# A nanobody against a carboxypeptidase regulatory-like domain

The target is a carboxypeptidase regulatory-like domain-containing protein from Actinomycetota.

Target sequence, which may be one domain of the protein: MKRFLPVLLLVPLLLAACGDDGSGADADSGVRGVVLLGPQCPVVQEASPCPDEPMPGVEVRALRDGSVVGRDRTDAVGRFEIALAPGTYVLQAIVGTDGPPPTAKPVNAIVLEGSFTDVTVPVDSGIR

Starting nanobody sequence: EVQLVESGGGLVQAGGSLRLSCVASGITISDNFLAWYRQPPGNERDWVATIFGKFLFYADSVKGRFTVSRDNAKNTLYLQMNSLEPEDTATYYCWDDDYDIWGQGTLVTVSS

Here is the predicted structure of the unmutated complex.
């Protein structure tokens, strides 16, 4: 459980002292989402039933200007959350080597002040 | 020292089965992407199968015949190979993604 010790209300006048250094340590902004593995069937079956599968245990990295500035590992239902300062980022799921499945392409994300950007990070199963 | 050691290769007739083992030492393999590759004589190393958590991935040429699995308590990766064909003849290698290391390989020869 997260604990906030309330310190209070000391001086609401000068909020300009907050640094925005792109690290996003306890920011109210960042990315959140799910890593999905798909397709799960080779098919063109109309009846529906082959949804993409959440992937637990996958590391997702957030990059800015080519450097890793945040990361998280997906939970038991394939979800992750990375606190980030406002800015533009590339998200990369780390899923082994290039070539054989599974593979993942980078995903661009824009983070706005005061919110988490919802993303889906696709991982290609190699099923065709 | 970090090491992967394959075993279980040998000579088998077409239609037969073998089980390969890859024992890791110096590392824990439980959370890694782990794979089997094979190198047929005179050819490049080809991907065979990958395991990550509950997820299994297979090359089309081995689907339905081969099964990759892991025993975390024994720190061991397995490849069960059924319905073997002469085209499965190769040296089989295991690979760990986190350490980017390979085993020494184990030779499988499938005779017709």
């Amino acid at each position: 459980m997260k604990r906030f010790l309330p310190v209070l209300l000391l001086v609401p006048l000068l909020l300009a002292a907050c640094g925005d250094d792109g690290s996003g340590a306890d920011a109210d902004s960042g990315v959140r989402g799910v890593v999905l593995l798909g397709p799960q069937c080779p098919v063109v079956q109309e009846a529906s039933p082959c949804p993409d599968e959440p992937m637990p245990g996958v590391e997702v990295r957030a990059l800015r200007d080519g450097s890793v500035v945040g990361r998280d590992r997906t939970d038991a239902v394939g979800r992750f959350e990375i606190a980030l300062a406002p800015g533009t980022y590339v998200l990369q799921a780390i899923v082994g080597t290039d070539g054989p499945p599974p593979t993942a392409k980078p995903v661009n994300a824009i983070v706005l002040e005061g919110s988490f950007t919802d993303v889906t990070v696709p991982v290609d199963s190699g099923i065709r | 020292e970090v090491q992967l050691v394959e075993s279980g290769g040998g000579l088998v007739q077409a239609g037969g089965s073998l089980r390969l083992s890859c024992v890791a030492s110096g590392i824990t393999i439980s959370d890694n992407f782990l794979a089997w590759y094979r190198q047929p004589p005179g050819n490049e190393r080809d991907w065979v199968a990958t395991i990550f958590g509950k997820f299994l991935f297979y090359a089309d040429s081995v689907k339905g015949r081969f099964t990759v699995s892991r025993d975390n308590a024994k720190n061991t990766l397995y490849l069960q190979m059924n319905s073997l064909e002469p085209e499965d003849t190769a040296t089989y290698y295991c690979w760990d993604d986190d350490y980017d290391i390979w085993g020494q390989g184990t030779l499988v020869t499938v005779s017709s």

All structures and binding outcomes described here come from a model, and none has been measured.

## CDR3 and CDR2

The first mutant carries D98E in the nanobody's CDR3, lengthening an aspartate that has no stable contact with the target. It comes out behind the starting design in the prediction, and the model cannot place it on the target with confidence. The contacts do not explain why such a mild substitution should matter. The starting design remains the template, meaning the best design so far, from which each mutant is made and against which it is judged.

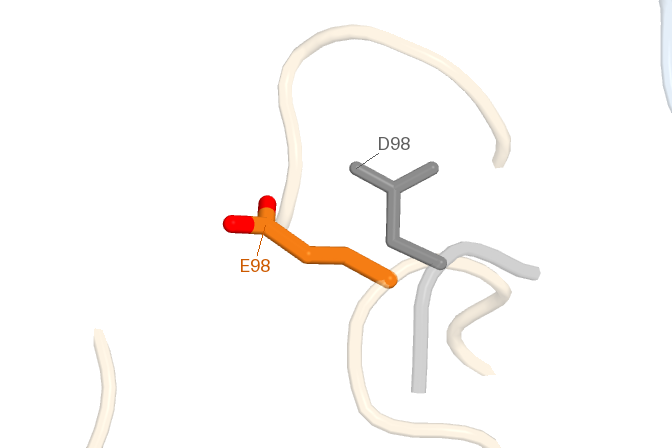
D98E, with the old side chain in gray and the new one in orange; target residues, blue in the close-ups, are too distant to be drawn here. These views use one predicted model apiece and draw its polar contacts as dashes; the text goes by what most predictions agree on, which may be fewer bonds.

In CDR2, F55I replaces a phenylalanine that lies against target residues L37, E53, M55 and P56. Predicted affinity is far lower, and the template is kept. No reliable binding arrangement emerges for this mutant. Isoleucine is also hydrophobic, but it is smaller and branches next to the backbone, so it probably cannot cover the surface that a flat ring does.

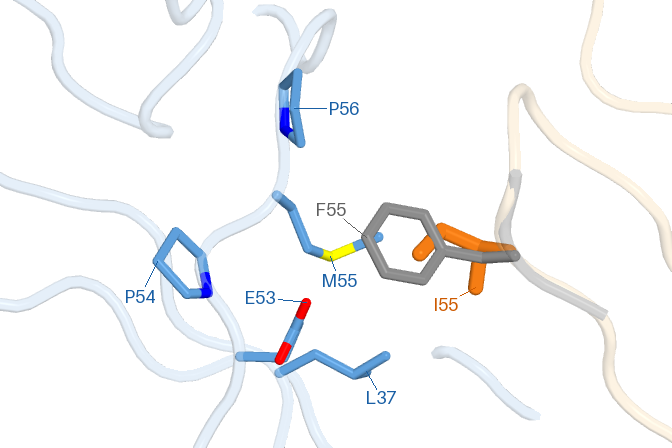
F55I laid onto the template's pose, beside target L37, E53, P54, M55 and P56.

T50M, also in CDR2, puts a long, flexible methionine in place of a threonine that only grazes target P101. By the model, this mutant is much less likely to bind, so T50 stays. The nanobody's position on the target becomes uncertain. A light contact need not mean that there is empty space to fill, and methionine may crowd the target's prolines or neighboring nanobody side chains.

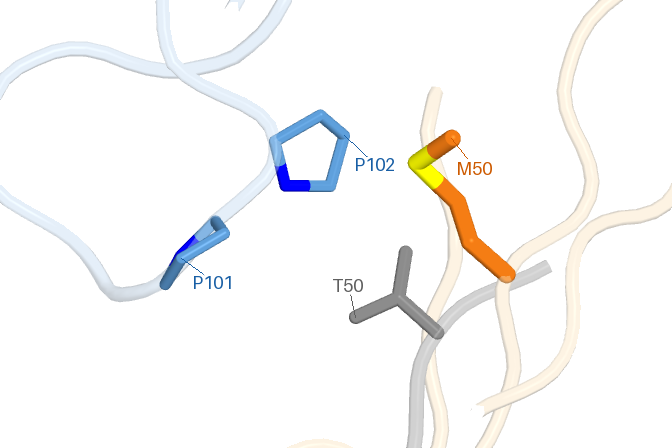
T50M next to target P101 and P102.

Back in CDR3, D97L exchanges an aspartate resting against target G96 for a leucine. Predicted binding is improved, and this mutant becomes the template. The leucine keeps the contact with target G96 and also reaches target V95. Neither glycine nor valine offers a charge to pair with aspartate, so a nonpolar side chain of modest size probably suits this surface better, covering it without the cost of stripping water from a carboxylate.

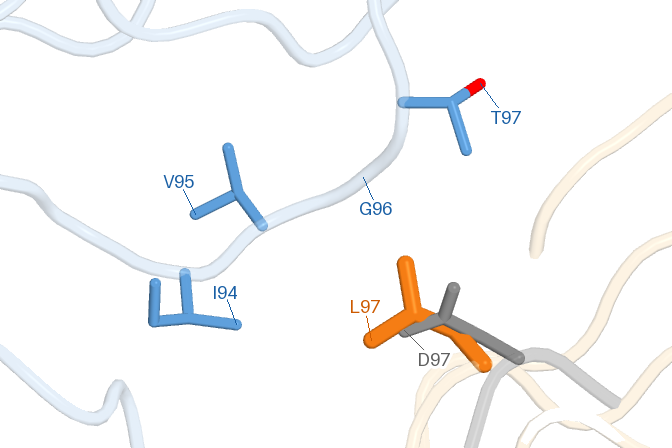
D97L alongside target I94, V95, G96 and T97.

D98E is now made on the template that carries L97, where the nanobody's D98 still has no lasting contact with the target. This time it comes out ahead in the prediction, and E98 is carried forward. The glutamate finds no regular partner either, so the contacts leave the gain unexplained. The neighboring leucine may have changed how the loop sits, but the safer lesson is that the same substitution can fare differently on different backgrounds.

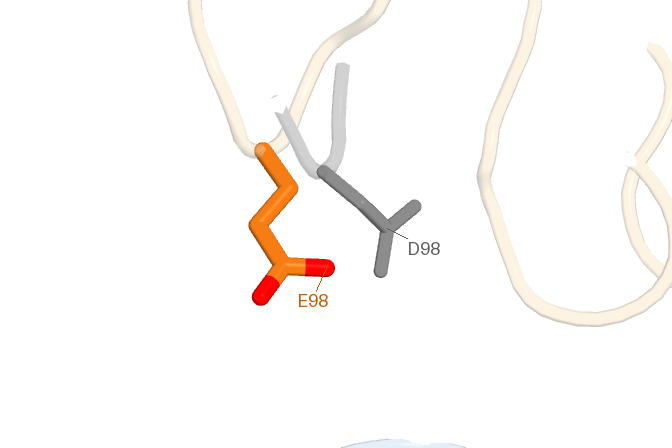
D98E, with no target residue near enough to be drawn.

## CDR1

F33L trades an aromatic ring in CDR1, which contacts target V95 and P102, for a smaller aliphatic side chain. Predicted affinity is higher, and L33 joins L97 and E98 in the template. Leucine touches the same target residues, while elsewhere the nanobody's F52 loses its contact with target G57. Since leucine gains no new partner, the benefit may lie in fit: it could settle against the valine and proline more comfortably than a rigid ring does.

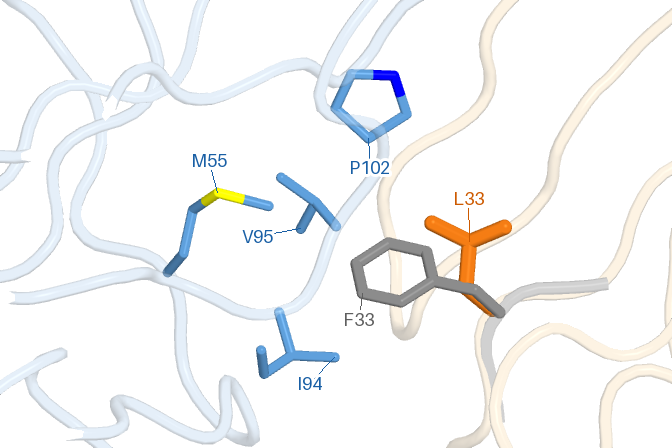
F33L with target M55, I94, V95 and P102.

Nearby, D31N removes the charge from a CDR1 aspartate that does not consistently touch the target. Predicted binding is essentially unchanged, and the template keeps D31. The asparagine also stays clear of the target, which suggests that a negative charge here does little to help or hinder.

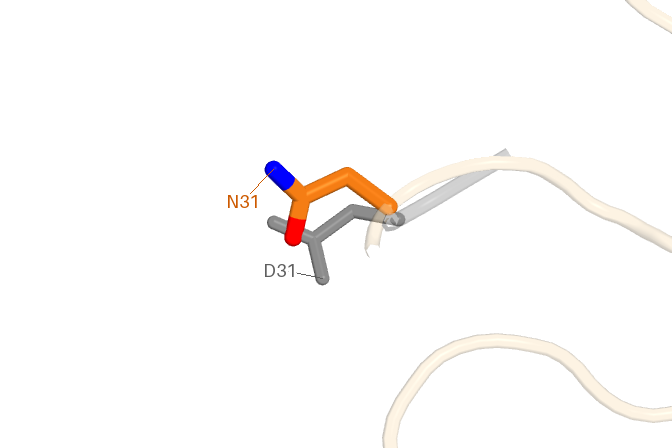
D31N, with no target residue within drawing range.

## CDR2 and the neighboring CDR1 contact

L56T makes a CDR2 residue smaller and more polar. Although this leucine lies between the nanobody's F55 and F57, it has no persistent target contact of its own. The mutant comes out about level with the template in the prediction and is not adopted. Threonine likewise finds no partner. Adjacent side chains in an extended backbone tend to point in opposite directions, so this one may simply face away.

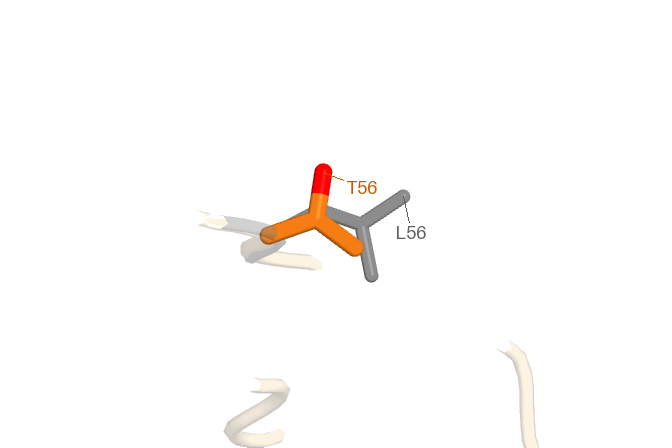
L56T, with no target residue close enough to appear.

F52M swaps a CDR2 ring that sits against target M55 and V58 for a flexible chain. Predicted binding is reduced, so F52 is retained. The methionine still meets target V58 and picks up target V95, but it loses target M55. That exchange seems a poor one, perhaps because a thin chain covers less of this patch and gives up more freedom on binding than a ring does.

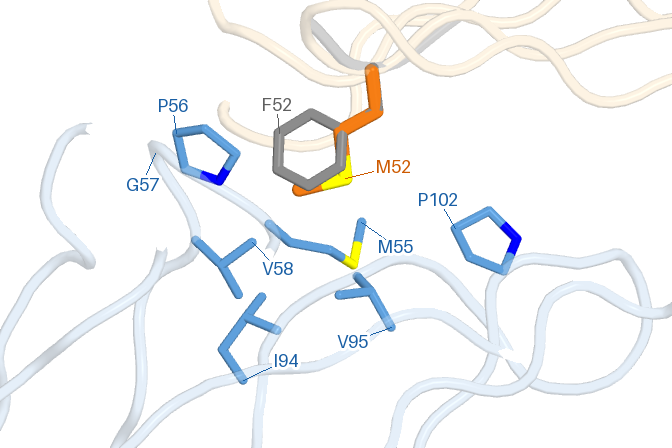
F52M among target residues including M55, V58 and V95.

L33V shortens the CDR1 leucine that contacts target V95 and P102. The model finds this mutant less likely to bind, and L33 stays. Valine only brushes target V95 and no longer reaches P102. Contacts appear elsewhere, from nanobody F52, W95 and L97 to target G57, T97 and G96 respectively, but they evidently do not compensate. Taken with F33L, this suggests a preferred size and shape at position 33, with phenylalanine too bulky and valine too short.

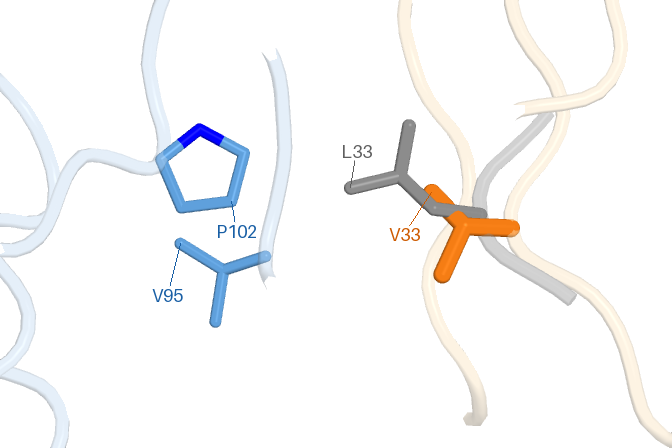
L33V facing target V95 and P102.

## The aromatic side chains of CDR2

F55L places leucine at nanobody position 55, where the current template's phenylalanine contacts target L37, E53 and M55. It falls far behind in the prediction and is set aside. The model cannot settle on a bound position for it. Leucine branches farther from the backbone than isoleucine, yet fares similarly, so the branch point is unlikely to be the main problem. What both lack is the breadth and flatness of the ring.

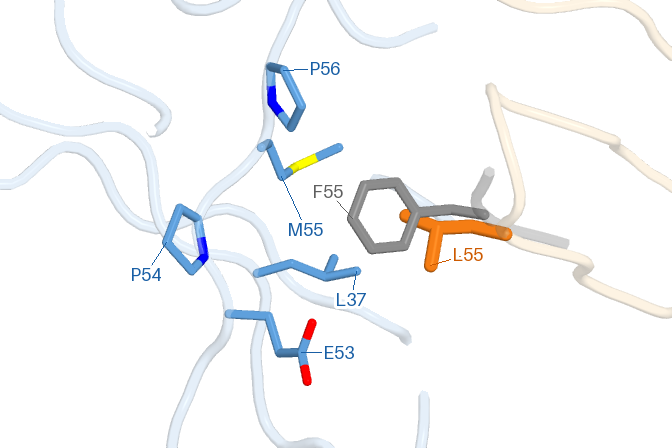
F55L near target L37, E53, P54, M55 and P56.

F52Y adds a hydroxyl to the ring that touches target M55 and V58. Predicted affinity is lower, leaving the template as it is. Tyrosine preserves these contacts and adds target V95, so lost contacts cannot account for the result. One possibility is that the hydroxyl enters a largely nonpolar space, where it gives up water without gaining a hydrogen bond. Touching more residues does not in itself improve a design.

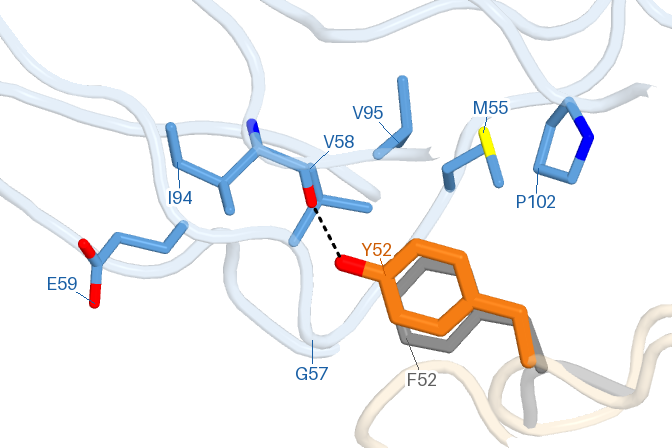
F52Y with target residues including M55, V58, E59 and V95.

F57V puts a small, branched side chain in place of a phenylalanine nestled against target L37, P101 and P102. Predicted binding is sharply reduced, and F57 is kept. There is no dependable model of the complex from which to read new contacts. Aromatic rings often stack well on prolines, and valine is probably too small to span the distance from those prolines to the target's leucine.

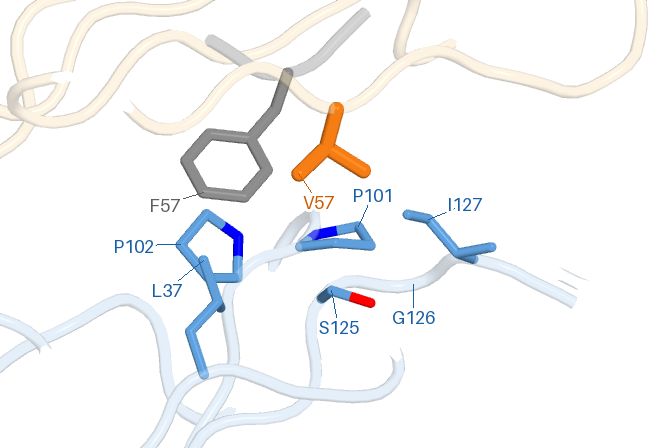
F57V with target L37, P101, P102, S125, G126 and I127.

F57Y keeps the ring that contacts target L37, P101 and P102 and gives it a hydroxyl. This mutant is also far less likely to bind, by the model, and is dropped. Its placement on the target is unresolved. Being aromatic is apparently not enough here: the tip of the ring may sit where there is no room for another atom, or no partner for a polar one.

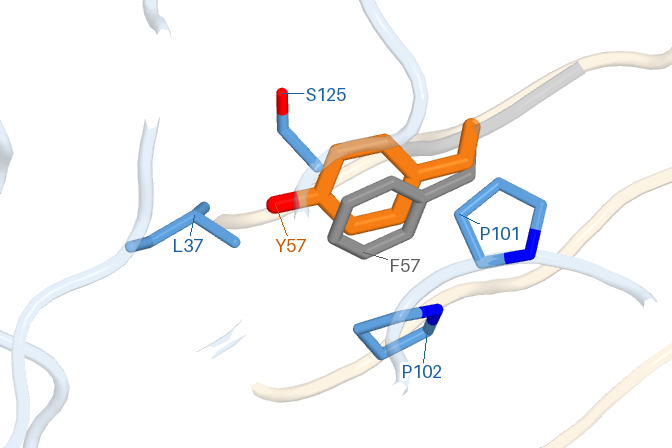
F57Y superimposed on the template's pose, with target L37, P101, P102 and S125.

## Hydrophobic contacts in CDR3 and CDR2

L97W introduces tryptophan at the CDR3 position where leucine, in the current template, lies against target I94 and V95. Predicted affinity drops steeply, so L97 remains. The model gives no trustworthy bound structure. Since leucine does better than aspartate here, nonpolar character seems welcome, but the rigid double ring probably needs more space than this part of the target offers.

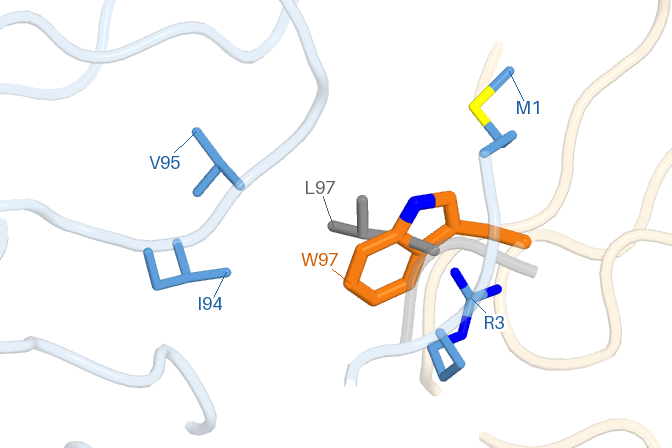
L97W with target M1, R3, I94 and V95.

In CDR2, F57T replaces the ring against target L37, P101 and P102 with a short, polar side chain. The prediction puts it far behind the template, which is retained. Again no convincing docking is found. Threonine has roughly the shape of valine and carries a hydroxyl as tyrosine does, so it may combine too little reach with unwanted polarity.

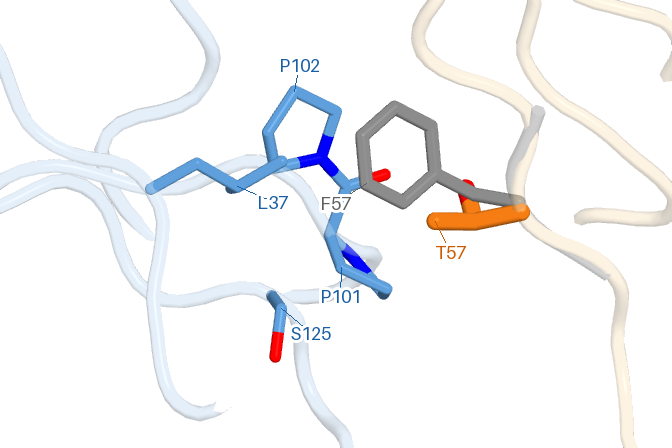
F57T laid onto the template's pose, near target L37, P101, P102 and S125.

F52W enlarges the CDR2 ring that rests on target M55 and V58. Predicted binding is greatly reduced, and the template keeps F52. Unlike the methionine and tyrosine mutants, this one cannot be positioned with any assurance. The likely reading is that the site accepts side chains near the size of phenylalanine at some cost, but cannot accommodate tryptophan.

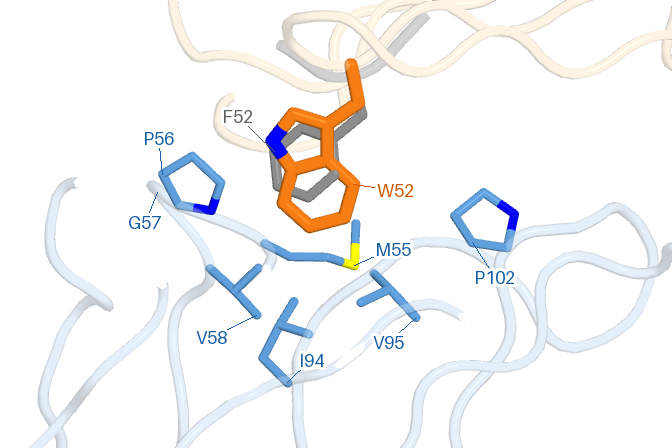
F52W amid target M55, P56, G57, V58, I94, V95 and P102.

## The interface as a whole

The best design carries F33L, D97L and D98E. It comes out far ahead of the starting nanobody in the prediction, although the model is only moderately confident of its interface.

Final nanobody sequence: EVQLVESGGGLVQAGGSLRLSCVASGITISDNLLAWYRQPPGNERDWVATIFGKFLFYADSVKGRFTVSRDNAKNTLYLQMNSLEPEDTATYYCWDLEYDIWGQGTLVTVSS

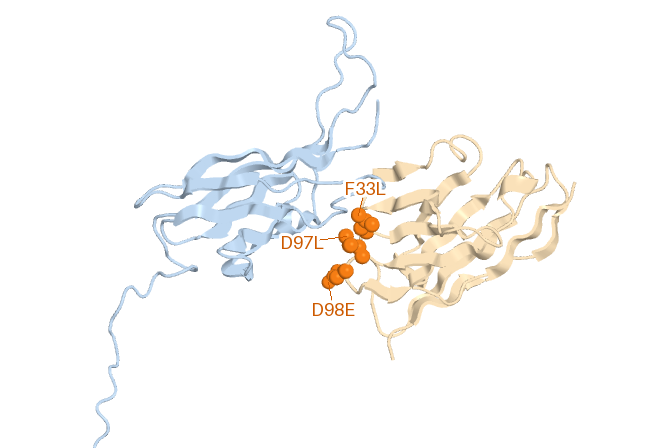
The final complex, with the target in pale blue, the nanobody in pale orange and the side chains that differ from the start as orange spheres.

The predictions favor a mostly hydrophobic interface with closely matched shapes, carried by the phenylalanines of CDR2. Nanobody F55 covers target L37, E53 and M55, and F57 spans target L37, P101 and P102. Every substitution tried at either position greatly reduces predicted binding. Nanobody F52, against target M55 and V58, is somewhat more forgiving, but phenylalanine is still preferred to methionine, tyrosine and especially tryptophan.

Around target V95, the model favors medium-sized aliphatic side chains: nanobody L33 against target V95 and P102, and L97 against target I94 and V95. The nanobody's framework W47 lies on target P100 and P101, and its K54 forms a salt bridge with target E53, though neither is tested by substitution. Away from the contacts, the substitutions at nanobody positions 31 and 56 make little difference, while E98 is favored only on the background containing L97, for no evident structural reason.

The predictions argue against shrinking the CDR2 rings, adding a hydroxyl at nanobody position 52 or 57, shortening L33, or introducing bulk such as methionine at 50 and tryptophan at 52 or 97. What they favor at this site is nonpolar side chains just large enough to reach their partners.